# Tuning a minibinder against ribosomal protein bS16

How can a small helical protein grip a surface where positive and negative charges sit among oily side chains? Covering nonpolar groups is favorable, but taking water away from a charge is costly unless a partner replaces it. The target here is small ribosomal subunit protein bS16 from Desulforudis audaxviator.

Target sequence: MAVKIRLKRMGAKRDPFYRIVVSDARSPRDGRFIEQIGYYDPLEEPARISVDEAKARVWLQQGAQMTETVRSLFKKSGVLERLGAERAEERG

Starting 64-residue binder: SPEEFRDSKIVSGLGRVSDMPIPGPEKRRIKRKLIRILERDFPAAAGMSDEELLEAALAEPDED

Structure prediction before any mutation:
Amino acid sequence: MAVKIRLKRMGAKRDPFYRIVVSDARSPRDGRFIEQIGYYDPLEEPARISVDEAKARVWLQQGAQMTETVRSLFKKSGVLERLGAERAEERG
Amino acid sequence: SPEEFRDSKIVSGLGRVSDMPIPGPEKRRIKRKLIRILERDFPAAAGMSDEELLEAALAEPDED
């Protein structure tokens, strides 16, 4: 089963809010998702990105693919670096 | 997918607004306008550069 970590837009039309979710790559974008692992609130000042890193790590270890948008958010927030560094230390 | 590309443009543009030296309430207002443009005018708006999108958001009239 191919899975993706992607954004799912929630909230009112004037109040954008995004969930960071794991879903089957073949699922419709407005369809069901397997699990929520975080959120992105672009209207906070500063913008807030919250990620359950333990859940994210498990899914990435199982081969989940990040969309370009999710990768950019994880890179900008430092999550991507922390996940890589923590994995290296645990294996080391 | 077209939706993932739209979301990528939104996130990129919102980042540029966040970097502007303006008050927070003004940032939120412009961010809402930027999202409105991309959701309303996609896919045509997807061809806009981040700079063009920001200029369009600054020029977007208040609806409410």

All structures and outcomes here are computed, and none has been measured. Each step applies script-chosen substitutions to the baseline, the best binder so far.

## Step 1: I30L/I35V

The starting binder has no reliable placement on the target. What do I30L and I35V, both in helix 2, do?

Prediction: They are expected to help greatly and are carried forward. Binder V35 rests against target R14 and P16, while L30 makes no lasting contact. Valine's smaller size may suit this loop, though neither substitution is isolated.

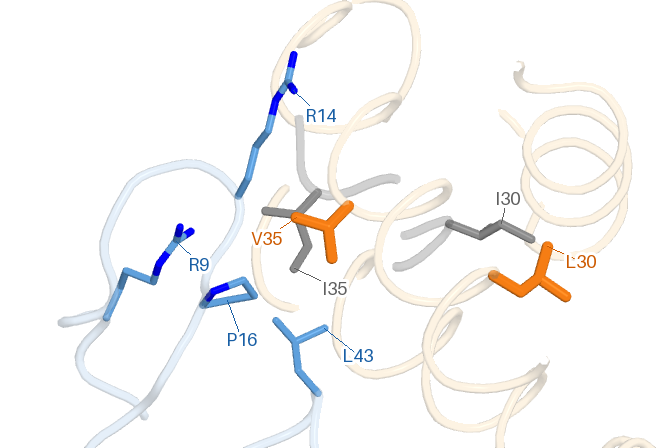
I35V and I30L with target R9, R14, P16 and L43; old side chains are gray, new ones orange and target residues blue. Dashes in these pictures mark polar contacts in a single prediction; some don't hold up in repeat predictions, and the text doesn't count them.

## Step 2: G15M/P21F/E55A

In helix 1, binder G15 hydrogen-bonds through its backbone to target K76; P21 (loop) and E55 (helix 4) lack steady partners. What follows from G15M/P21F/E55A?

Prediction: The trio is expected to hurt and is discarded. The binder can no longer be placed confidently. Methionine might crowd a close approach, or losing proline might loosen the loop.

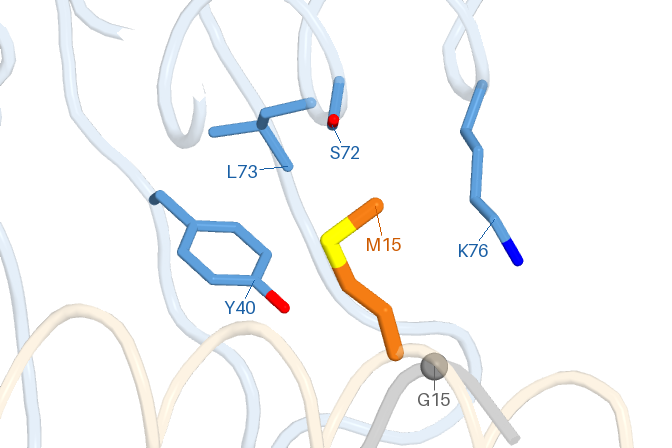
G15M with target Y40, S72, L73 and K76.

## Step 3: E4L/R16E

On helix 1, E4 grazes target R29 and R16 grazes target K76. Does E4L/R16E matter?

Prediction: Little change is expected, and the baseline stays. Binder L4 brushes target T69, and E16 finds no partner. Both positions seem peripheral.

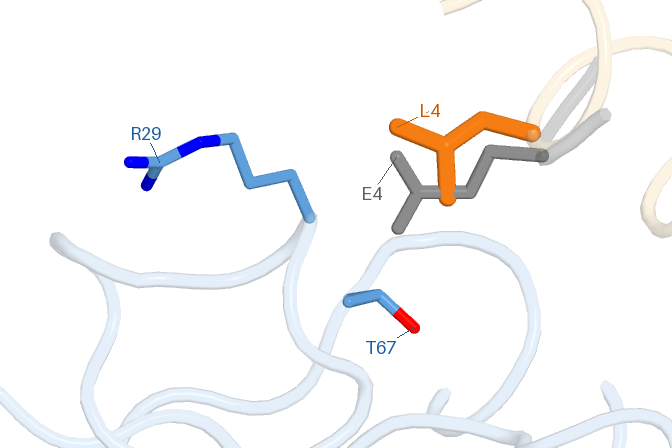
E4L with target R29 and T67.

## Step 4: S8D/A44E

Binder S8 (helix 1) lightly touches target T69, while A44 (helix 3) has no stable contact. How does S8D/A44E fare?

Prediction: This pair is expected to help and joins the baseline. D8 hydrogen-bonds to target T69, binder E39 now leans on target K13, and binder E44 stays unengaged. The new bond or the added negative charge may contribute.

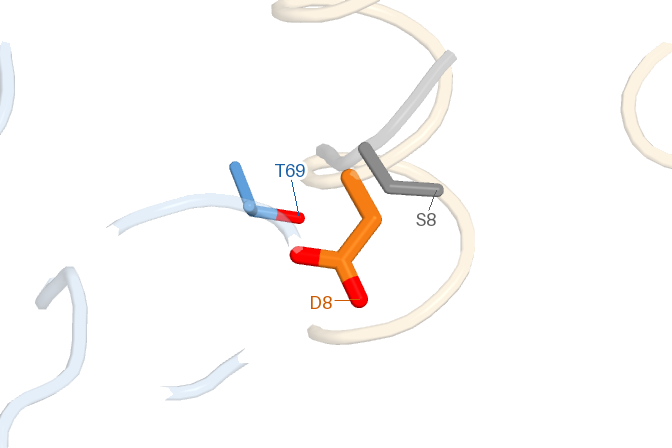
S8D with target T69.

## Step 5: S12E/L14A/G24A

In helix 1, S12 lacks a partner and L14 lies against target P42; helix 2's G24 skims target E45. What about S12E/L14A/G24A?

Prediction: The expected effect is neutral, so none is kept. Binder A14 hardly reaches target P42, E12 grazes target T69, and A24 settles against target E45. Small gains and losses may cancel.

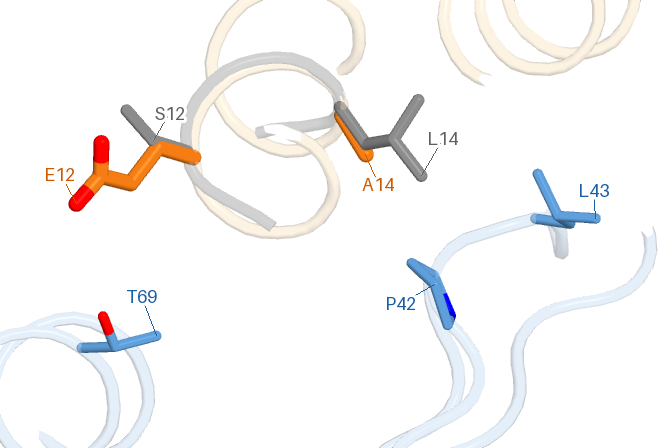
L14A and S12E with target P42, L43 and T69.

## Step 6: P2L/L58E

Neither P2 (helix 1) nor L58 (helix 4) touches the target consistently. What does P2L/L58E bring?

Prediction: No real difference is expected, and the baseline stands. Both replacements remain outside the interface. Binder D8 loses its hydrogen bond to target T69, hinting that this bond is dispensable.

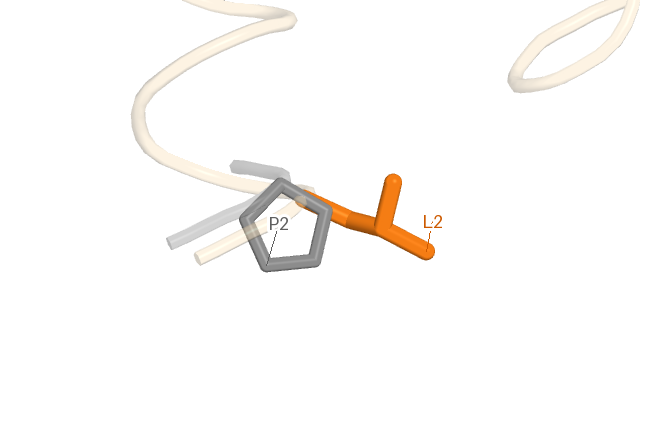
P2L, with no target residue near enough to draw.

## Step 7: D8S/G24S

Binder D8 hydrogen-bonds to target T69, and G24 just reaches target E45. What if both become serine?

Prediction: This is expected to neither help nor hurt, and is not adopted. S8 rests against target T69, and S24 still only skims target E45. This reversal casts doubt on aspartate alone explaining step 4.

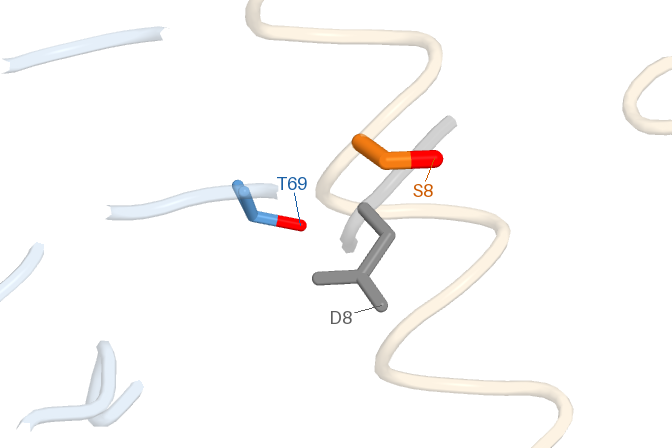
D8S with target T69.

## Step 8: G13A/G24A/E55A

Binder G13 (helix 1) and E55 (helix 4) have no steady contacts, and G24 grazes target E45. How do three alanines perform?

Prediction: They are expected to help slightly and enter the baseline. The contacts, essentially unchanged, do not explain it. Alanine favors helices more than glycine does, so a steadier fold is plausible.

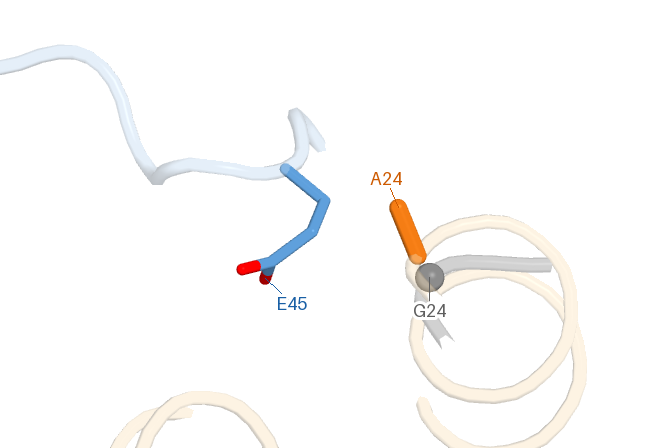
G24A with target E45.

## Step 9: L14A/D64Q

Binder L14 sits against target P42, while terminal D64 has no regular partner. What comes of L14A/D64Q?

Prediction: The design is expected to do about as well as the baseline, which remains. A14 only brushes target P42, while binder R32 gains contact with target L43, perhaps compensating.

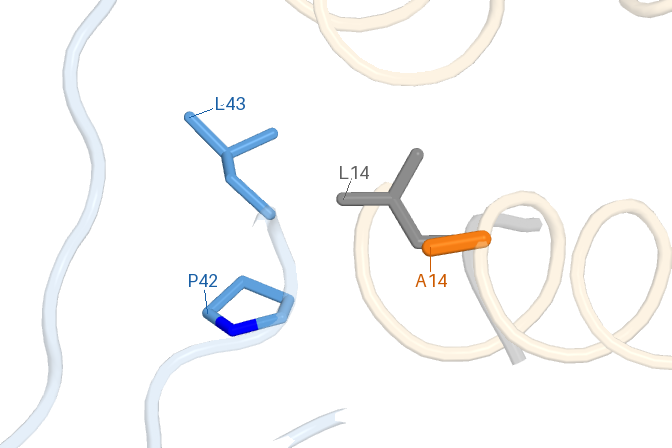
L14A with target P42 and L43.

## Step 10: L14A/A59R

What if L14A, at the contact with target P42, comes instead with A59R, at a helix 4 position outside the interface?

Prediction: Again the expected effect is negligible, and neither is retained. A14 grazes target Y40 and P42, and binder R59 finds no partner. Leucine's bulk appears optional here.

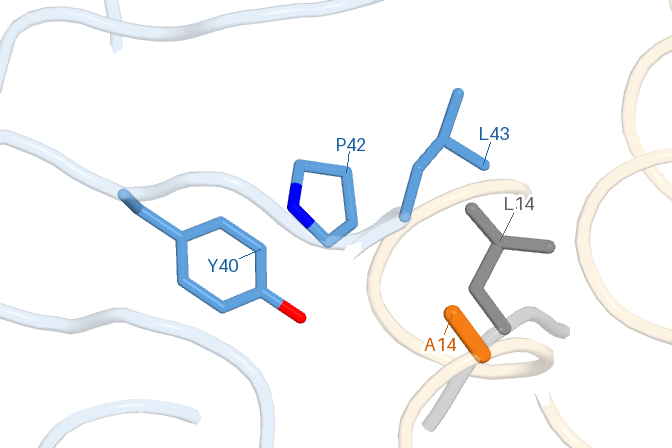
L14A with target Y40, P42 and L43.

## Step 11: S18P/A24G/V35F

Binder S18 (helix 1) hydrogen-bonds to target E45, which A24 brushes, and V35 meets target R14 and P16. What does S18P/A24G/V35F do?

Prediction: It is expected to hurt badly and is rejected. P18 loses the hydrogen bond, and F35 spreads across target R9, R14, D15 and P16. The binder shifts, its D7 losing target R9 and Y18. Proline may distort the helix, and phenylalanine may be too bulky.

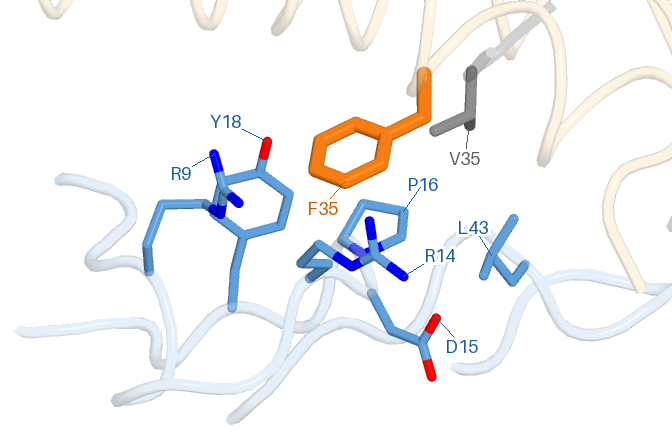
V35F with target R9, R14, D15, P16, Y18 and L43.

## Step 12: K27R/V35I

In helix 2, K27 lies along target E45 and forms a salt bridge with it, while V35 touches target R14 and P16. How does the conservative K27R/V35I fare?

Prediction: The pair is expected to hurt, so the baseline holds. R27 keeps the bridge without the packing, I35 additionally reaches target L43, and binder S18 loses its bond to target E45. Larger side chains may nudge the helices out of alignment.

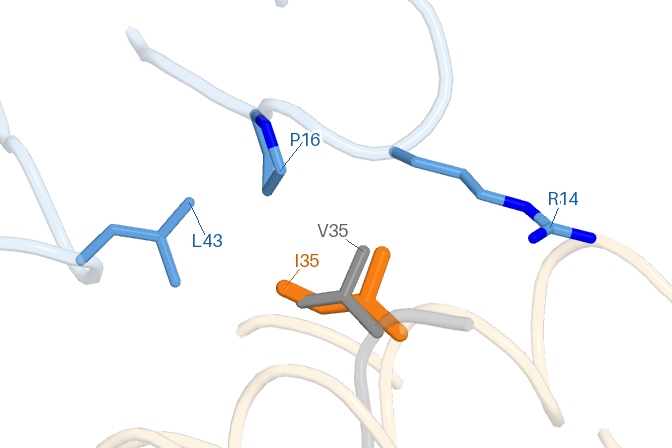
V35I with target R14, P16 and L43.

## Step 13: S18A/A24G

Target E45 accepts a hydrogen bond from binder S18 and lightly touches binder A24. What happens with S18A/A24G?

Prediction: These substitutions are expected to hurt and are dropped. A18 merely skims target E45 and K76. The missing hydroxyl is a likely cause, although glycine may also loosen helix 2.

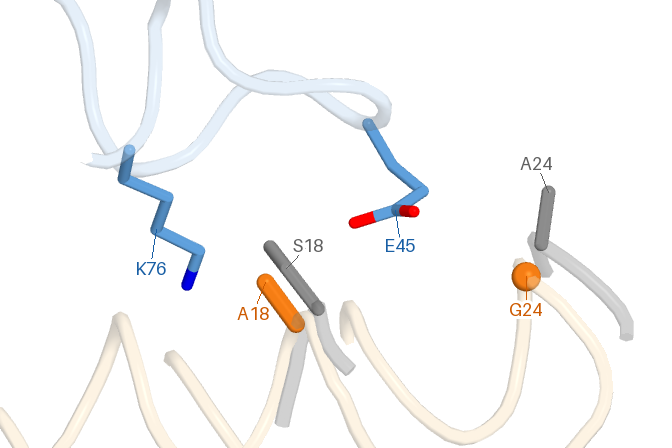
S18A and A24G with target E45 and K76.

## Step 14: S18T/V35L

What does S18T/V35L do where the binder hydrogen-bonds to target E45 and rests on target R14 and P16?

Prediction: Expected to hurt, it is set aside. T18 has a hydroxyl but misses the bond, grazing target P42 and A47 instead. L35 keeps valine's partners, while binder G15 and K31 lose hydrogen bonds. Shape probably matters as well as chemical class.

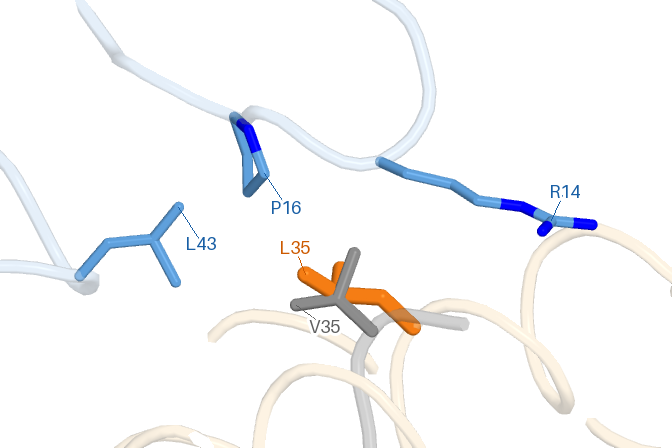
V35L with target R14, P16 and L43.

## Step 15: D8Q/R36Y

Binder D8 bonds to target T69, and R36 (helix 2) presses against target R14 despite their shared positive charge. What is the effect of D8Q/R36Y?

Prediction: No net change is expected, and the baseline is kept. The binder shifts, with Q8 hydrogen-bonding to target E68 and, through its backbone, target T69. Y36 meets target K13. Any relief from repulsion may be offset by binder D7 losing its salt bridge to target R9.

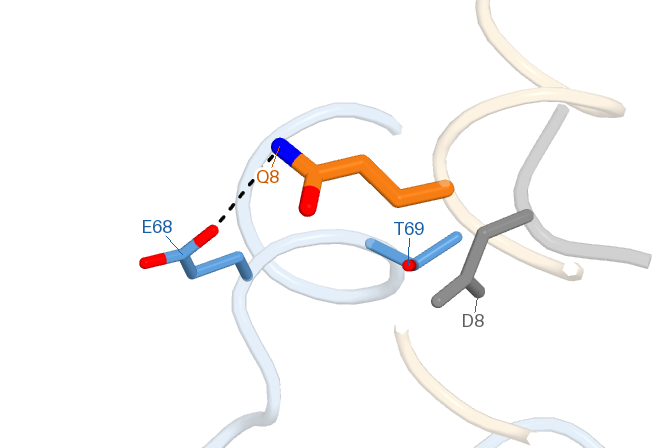
D8Q with target E68 and T69.

## Step 16: L14A/I22G/K27R

Binder L14 contacts target P42, loop residue I22 has no steady partner, and K27 pairs with target E45. What results from L14A/I22G/K27R?

Prediction: The combination is expected to hurt severely and is discarded. No dependable placement remains. Since L14A is tolerated in other steps, suspicion falls on I22G, which may destabilize the fold, and K27R.

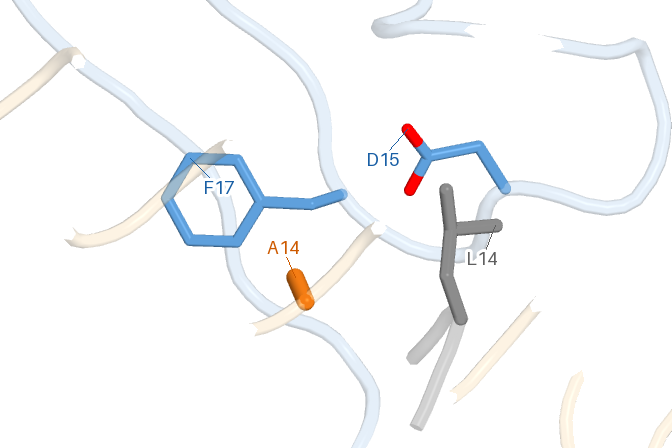
L14A with target D15 and F17, the old binder overlaid on the new pose.

## What does this target want from a binder?

The best design comes from step 8 and carries S8D/G13A/G24A/I30L/I35V/A44E/E55A. It is predicted to be far better than the start, with moderate confidence in its interface.

Final sequence: SPEEFRDDKIVSALGRVSDMPIPAPEKRRLKRKLVRILERDFPEAAGMSDEELLAAALAEPDED

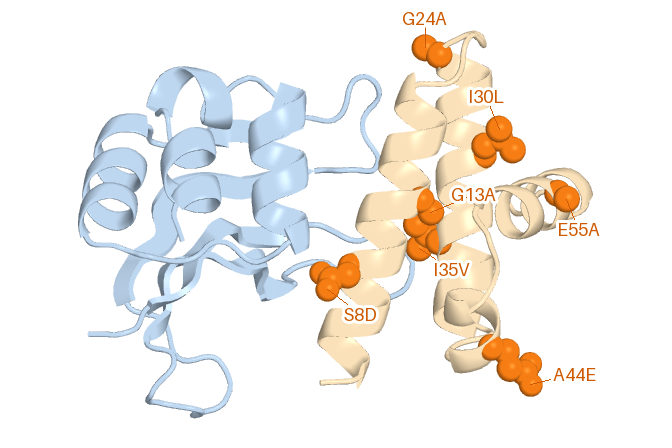
The final complex, with the target pale blue, the binder pale orange and side chains that differ from the start as orange spheres.

The predictions favor two helices combining compact nonpolar contacts with matched charges. On helix 1, V11 covers target Y18, Y40, T69 and L73. Acidic D7 pairs with target R9, and D19 with target K76, which also meets the backbone of binder G15. Serine appears to suit position 18, hydrogen-bonding to target E45.

On helix 2, K27 and K31 complement target E45, small V35 fits against target R14 and P16, and binder E39 pairs with target R9. Several of these roles rest on modelled contacts alone. Binder positions 8 and 14 look tolerant, and alanines at 13 and 24 may steady the helices.

The predictions disfavor designs that enlarge binder G15 or V35, replace S18, swap K27 for arginine or put glycine at position 22. Each of these substitutions comes with others, so individual blame remains an inference.